# Shaping a nanobody against an SCP2 domain protein

The starting design is a nanobody that uses both its binding loops and its framework to meet an SCP2 domain-containing protein from Cyanobacteriota.

Target: MSVEQWVSNLTEENFIENPSWDLIEIAIRELDGKSKTLVTLGTDSEAYLTVGGGEAGKYIVTATFDNLDFYNLVNSAADGEIESILIGGQAGDYPAKMHVDLLSCLLAARTFTHSGELDSLLTWEADRLLVSVG

Starting nanobody: EVQLVESGGGLVQPGGSLTLSCAASGFTSNFLMTAWYRQAPGKKRELVAGINVIGPTTYMDSVKGRFTISRDNAKNSVYLQMNSLRAEDTAVYYCARKDFSDRRRRPFDHWGQGTLVTVSS

The predicted pose of the binder on its target:
Amino acid sequence: MSVEQWVSNLTEENFIENPSWDLIEIAIRELDGKSKTLVTLGTDSEAYLTVGGGEAGKYIVTATFDNLDFYNLVNSAADGEIESILIGGQAGDYPAKMHVDLLSCLLAARTFTHSGELDSLLTWEADRLLVSVG
Amino acid sequence: EVQLVESGGGLVQPGGSLTLSCAASGFTSNFLMTAWYRQAPGKKRELVAGINVIGPTTYMDSVKGRFTISRDNAKNSVYLQMNSLRAEDTAVYYCARKDFSDRRRRPFDHWGQGTLVTVSS
């Protein structure tokens, strides 16, 4: 397991092999939606989980196990407008259902760190890149 | 009206480079998962590279290290930088985009018209 934190205006990202949970939690809590806007939890496989954003306590979470199927964390009770969230130096317009809170980020990241799985008590919507199409 | 328009294709010698562009218009959001596909004559359309909704990328094995996908959200555009081109890269290249804002349209893909890349001496 590794953690990587993107920081604007740096030539290199912060990268730590075999991080403790405390370090991962700190990296996620440091997301401010301004200069620190992306955290990636990587594995030795193609599996990874990303947390983006942090401005006004709003985050986007995605995970994959194969770089083809992507799982987006959603708040199915969410109501509201598309809002712009700064991630990796670019503003993205994300639907309200994808705006999750810090607790949801930490739960998703903890389960992924512990077991390499999606948290089953959270709601995920799948997206897929098809390898071949007709 | 939703549109994806590819550009940047052309004739190039082996070892050369091209940059493909995919300009999007009419979408209600710019976060969409976007991918480049290619289709050679007589072949199925295949995934070349993809960029996730918040930035992470994926590549087919034969293009890793040679091709780079990138996104400029301000321009609502996605790019494919193709370096060290080979004859087997000759194909029509399509950009495709998925939109998660319409739950009833799953799976939903928007496609451009395609741009031809020919790698020949």

Numbering is sequential along each chain and follows no antibody scheme. CDR1 lies against target D93 and Y94, CDR2 sets I54 into a largely nonpolar patch, and the framework holds the target's tail, L129 to V133. All structures and binding effects are computed rather than measured. Each variant mutates the template, the best nanobody so far.

## 1. F31→Y

In CDR1, F31 rests against target Y94. Tyrosine here is predicted to diminish binding. The model finds no reliable pose, so poor accommodation of the added hydroxyl remains a conjecture.

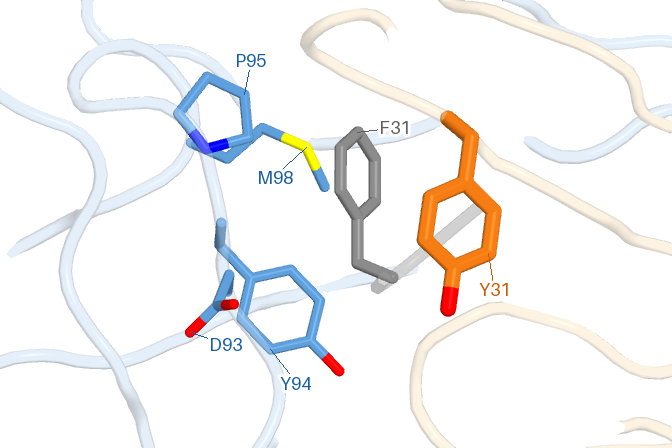
F31→Y on the template's pose near target D93, Y94 and P95, with the old side chain gray, the new orange and target residues blue. Each close-up shows one of several predicted models, with close polar atoms joined by dashes; the discussion ignores those that don't recur across predictions.

## 2. M33→R

M33 of CDR1 touches target F70, D127 and L129. Arginine is predicted to boost binding and enters the template. It keeps those contacts, forms a salt bridge with D127 and hydrogen-bonds to the target backbone at L68 and D127. Its long stem probably replaces methionine's packing while its positive tip complements the acid.

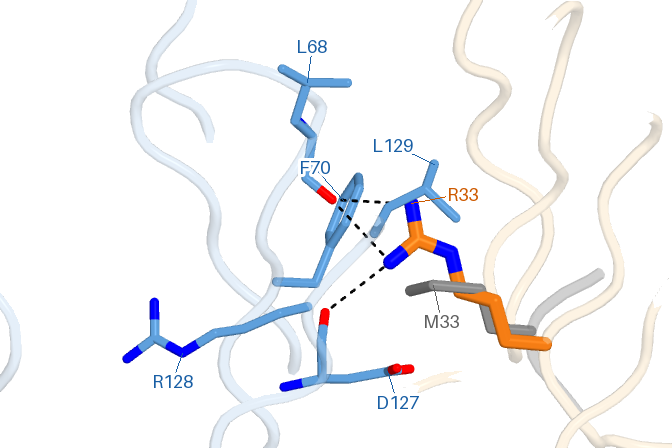
M33→R among target L68, F70, D127 and L129.

## 3. T28→F/I54→V

T28 in CDR1 grazes target I82, while I54 in CDR2 nestles among target T50, I60, T62, I87 and Y94. The pair is predicted to diminish binding sharply, leaving no dependable pose. The shorter valine may underfill the patch, though the new ring could also be responsible.

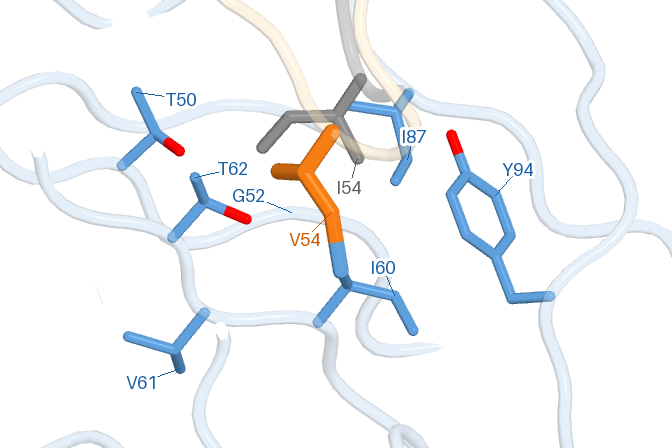
I54→V amid target T50, I60, T62, I87 and Y94.

## 4. S29→F/F31→S

In the template's CDR1, S29 only brushes target I82, and F31 barely reaches target D93. Exchanging them is predicted to boost binding, and both mutations are kept. F29 lies against target I82, D93, Y94 and P95, while S31 touches Y94 and hydrogen-bonds to the D93 backbone. The ring seems to find more surface to cover from position 29, although neither mutation is tested alone.

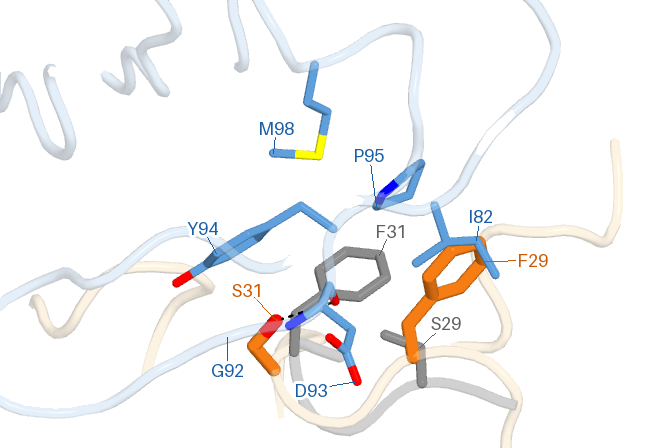
S29→F/F31→S beside target I82, D93, Y94 and P95.

## 5. S31→I/F100→I

S31 contacts target D93 and Y94, and F100 in CDR3 leans on target P95. Two isoleucines are predicted to diminish binding. I31 meets target G92 and Y94, and I100 meets target P95 and M98. Losing serine's hydrogen bond may contribute, as may the lost packing of binder L32 against P95.

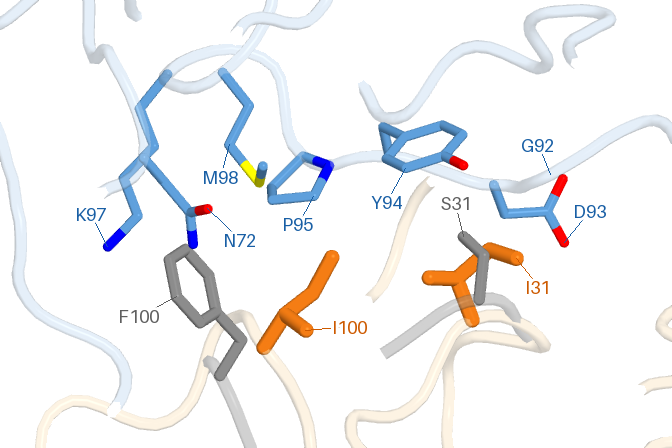
S31→I/F100→I near target G92, Y94, P95 and M98.

## 6. F100→M/F108→V

Of these two CDR3 rings, F100 touches target P95 and F108 has no steady partner on the target. Their replacement is predicted to boost binding, giving a new template. M100 only skims target N72, P95, K97 and E125, and V108 makes no lasting contact. The contacts do not explain the gain.

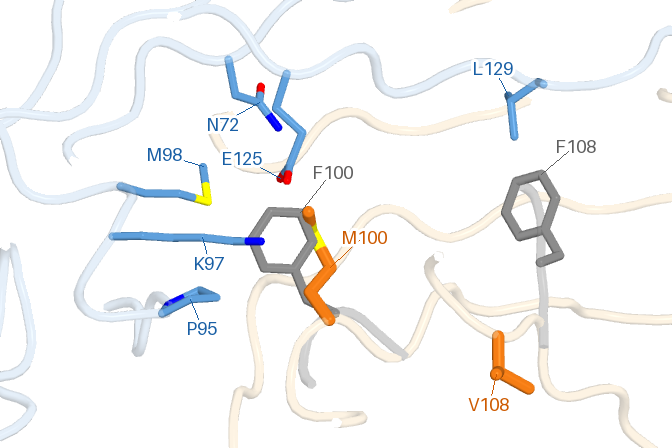
F100→M/F108→V with target N72, P95, K97 and E125.

## 7. M100→L

M100 sits lightly on the target around P95 and K97. With leucine, binding is predicted to diminish greatly. L100 has no stable contact, the pose shifts, and framework R45 and W111 lose their packing against target V133. A branched side chain may fit less easily here than flexible methionine.

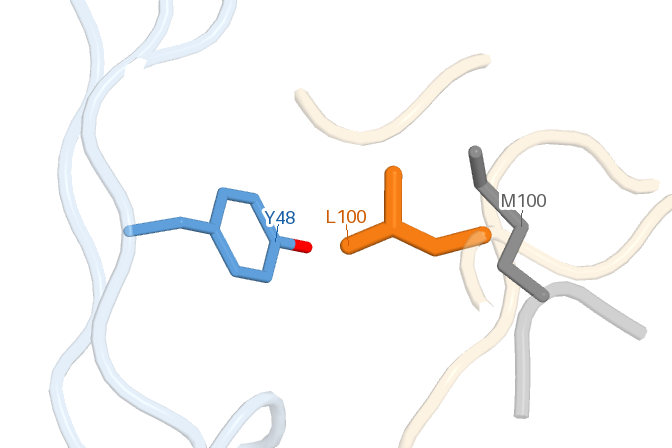
M100→L near target Y48, with the template laid onto the variant's pose.

## 8. V108→T

V108 in CDR3 makes no consistent contact with the target. Threonine, similar in shape but polar, is predicted to boost binding and is retained. It too lacks a steady target partner, so its effect is probably indirect. Binder R33 rearranges, gaining salt bridging to target D127 and a hydrogen bond to the target's R128 backbone while giving up its earlier backbone bonds and its contact with target F70.

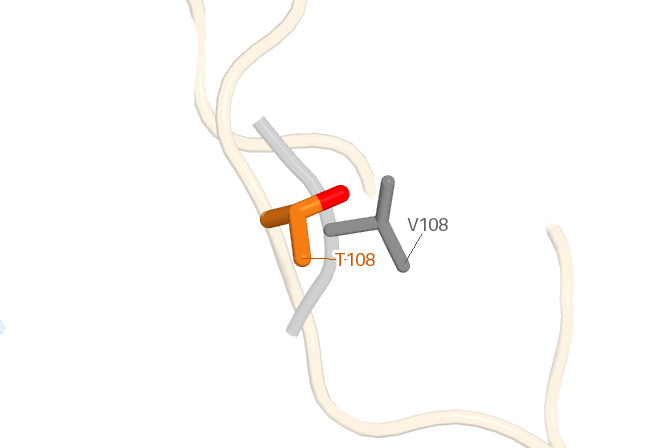
V108→T, with no target residue close enough to draw.

## 9. R33→E

R33 pairs with target D127, touches target L129 and bonds to the backbone between them. Reversing its charge is predicted to diminish binding severely. No credible pose emerges, plausibly because glutamate and D127 repel each other.

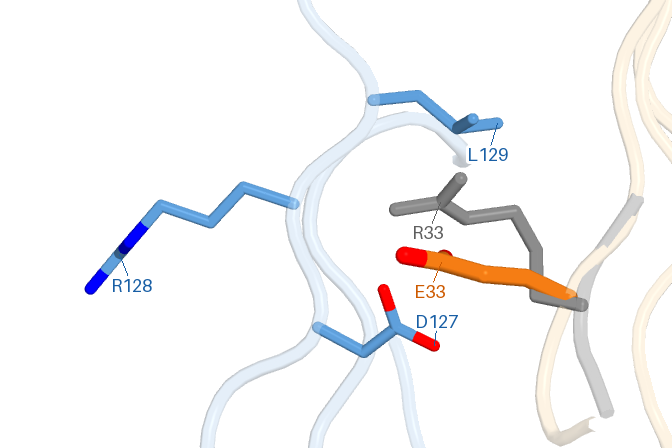
R33→E on the template's pose, beside target D127, R128 and L129.

## 10. N30→D/S31→P

Within CDR1, N30 hydrogen-bonds to the backbone of target D93, and S31 touches target Y94. Together the mutations are predicted to diminish binding steeply, and the nanobody's placement becomes uncertain. Aspartate may repel D93, proline may distort the loop, or both.

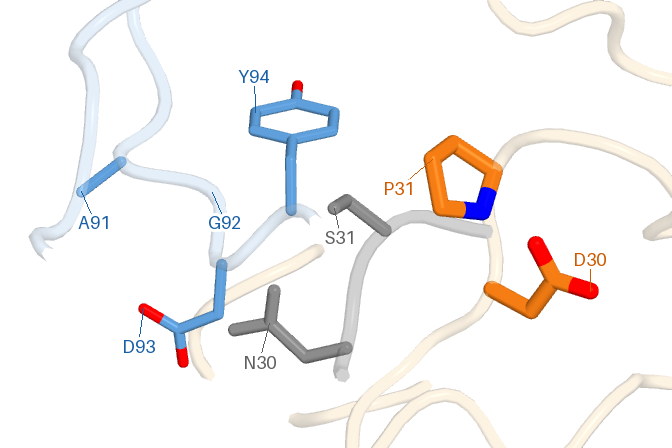
N30→D/S31→P on the template's pose, along target A91 to Y94.

## 11. F29→M/V53→Y

F29 covers target I82 and D93 to P95, while V53 in CDR2 touches target Y94. This variant is predicted to diminish binding substantially. M29 keeps the ring's partners and Y53 reaches target Y94 and M98, but binder L32 and M100 lose their packing on P95, as does binder R33 on target D127. The bulky tyrosine may unsettle its neighbors.

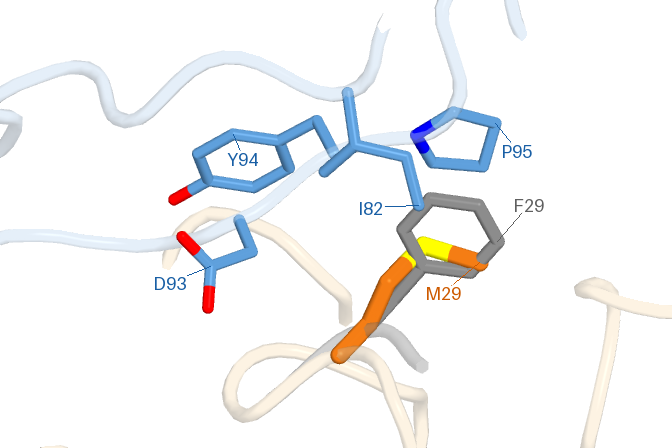
F29→M against target I82, D93, Y94 and P95.

## 12. S31→I/N52→F

S31 adjoins target Y94, and N52 in CDR2 adjoins target F70. Larger, nonpolar residues at both sites are predicted to diminish binding strongly. No convincing pose remains, and crowding at either site is possible.

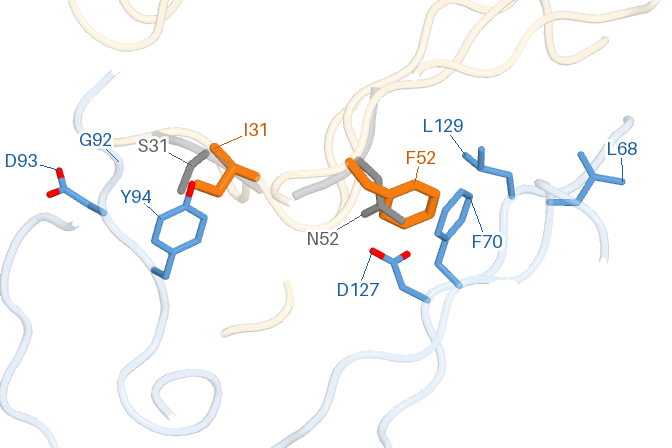
S31→I/N52→F on the template's pose, near target F70, D93 and Y94.

## 13. R33→L

R33 engages target D127 to L129 through charge, hydrogen bonding and packing. Leucine is predicted to diminish binding. It contacts target F70, D127 and L129, as methionine did, but offers no salt bridge. The loss is milder than with glutamate, suggesting that this site prefers a positive side chain to a neutral one, and a neutral one to an acid.

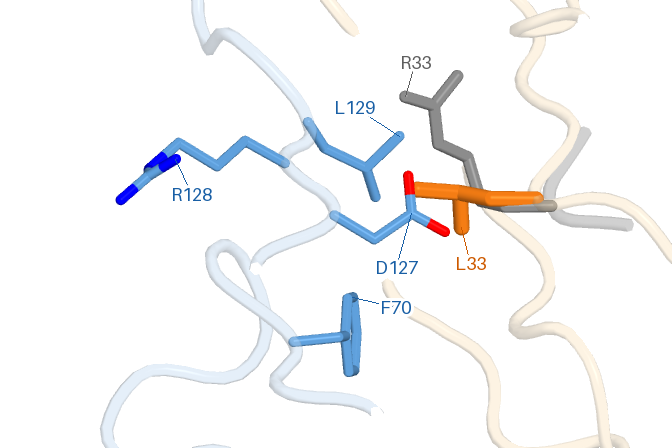
R33→L among target F70, D127, R128 and L129.

## 14. F29→V/T58→L

F29 spans target I82 and D93 to P95. T58 in CDR2 touches target N67 and L129 and hydrogen-bonds to the N67 backbone. Binding is predicted to diminish greatly when both change, with no reliable pose. Valine has less reach and leucine lacks the hydroxyl, and either could matter.

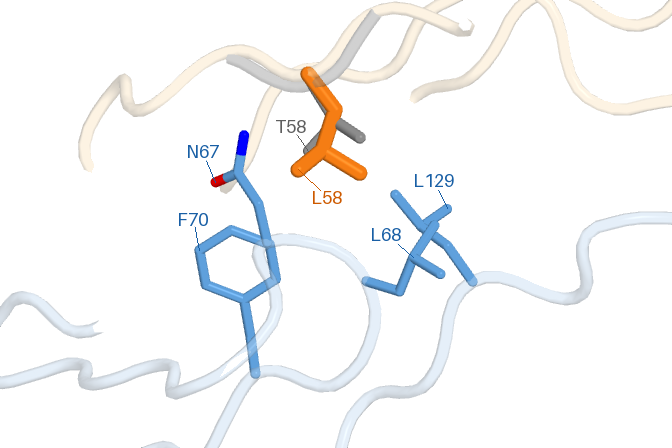
T58→L on the template's pose, near target N67, L68, F70 and L129.

## 15. F29→R

The F29 ring lies across target I82, D93, Y94 and P95. Arginine is predicted to diminish binding sharply, and the model cannot place the variant with confidence. Despite the acidic D93, this surface appears to suit a nonpolar ring better than a charged group.

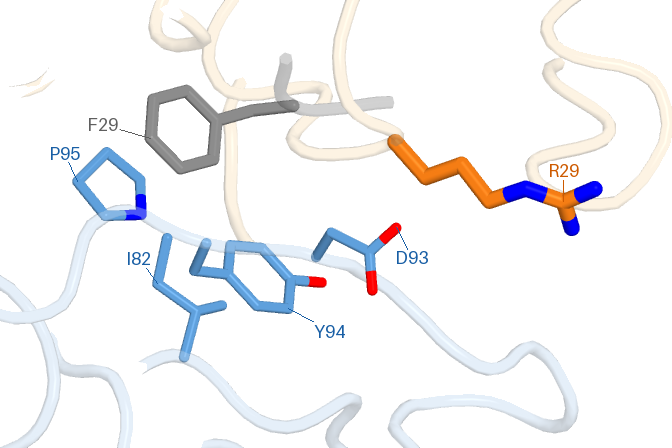
F29→R on the template's pose, facing target I82, D93, Y94 and P95.

## 16. V53→Y

V53 sits against target Y94. Tyrosine alone is predicted to diminish binding severely. It adds contacts with target N72 and M98, and its backbone bonds to Y94, yet the pose shifts and binder R33 loses its hydrogen bond to target R128. The extra bulk probably disturbs the wider fit, which could also account for variant 11.

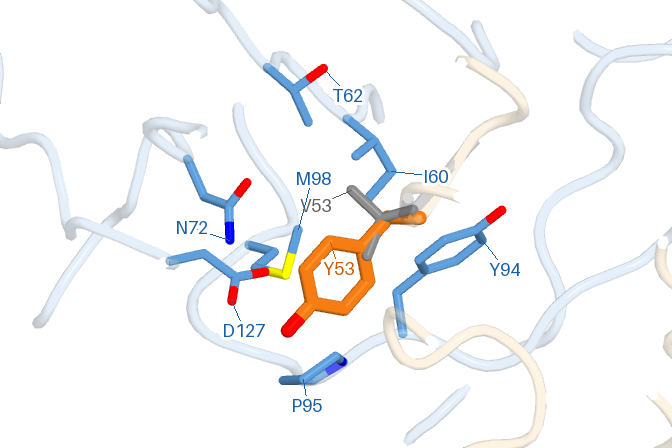
V53→Y among target N72, Y94, P95 and M98.

## 17. N52→F

N52 rests on the target's F70. Phenylalanine by itself is predicted to diminish binding drastically, and no trustworthy pose results. There may be too little room for a second ring, which would be enough to explain variant 12.

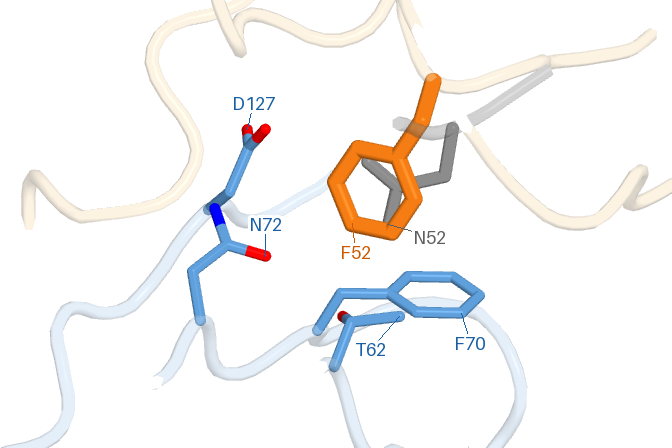
N52→F on the template's pose, near target T62, F70, N72 and D127.

## What the target asks of a binder

The best design is variant 8, which carries S29→F/F31→S/M33→R/F100→M/F108→T and is predicted to bind far better than the start.

Final nanobody: EVQLVESGGGLVQPGGSLTLSCAASGFTFNSLRTAWYRQAPGKKRELVAGINVIGPTTYMDSVKGRFTISRDNAKNSVYLQMNSLRAEDTAVYYCARKDMSDRRRRPTDHWGQGTLVTVSS

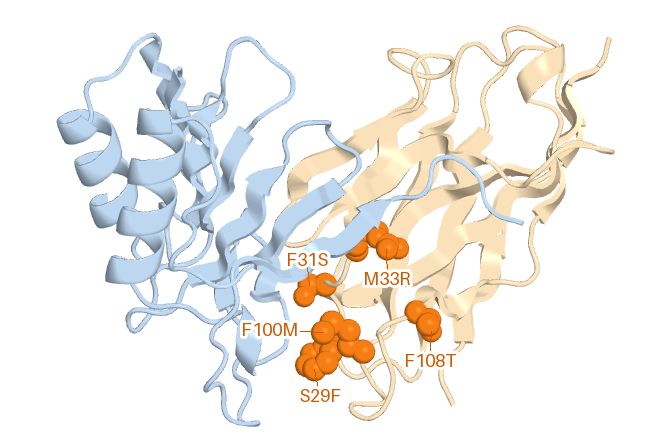
The final complex, with the target pale blue, the binder pale orange and side chains that differ from the start as orange spheres.

In CDR1, the predictions favor an aromatic ring at 29 over target I82, Y94 and P95, a neutral hydrogen-bonding residue at 30, a small one at 31, and arginine at 33 opposite target D127. In CDR2, they favor compact residues at 52 and 53, isoleucine filling the patch at 54, and threonine at 58, although the evidence for 30, 54 and 58 comes only from paired mutations. In CDR3, methionine is preferred to leucine at 100, and threonine to valine at 108.

The framework, never varied here, completes the modelled interface: Y37, R45, L47 and W111 hold the target's tail, while R71 and N73 bond to target Q90. The predictions argue against an acid at 33, arginine at 29, and large rings at 52 or 53, even where a ring adds contacts of its own.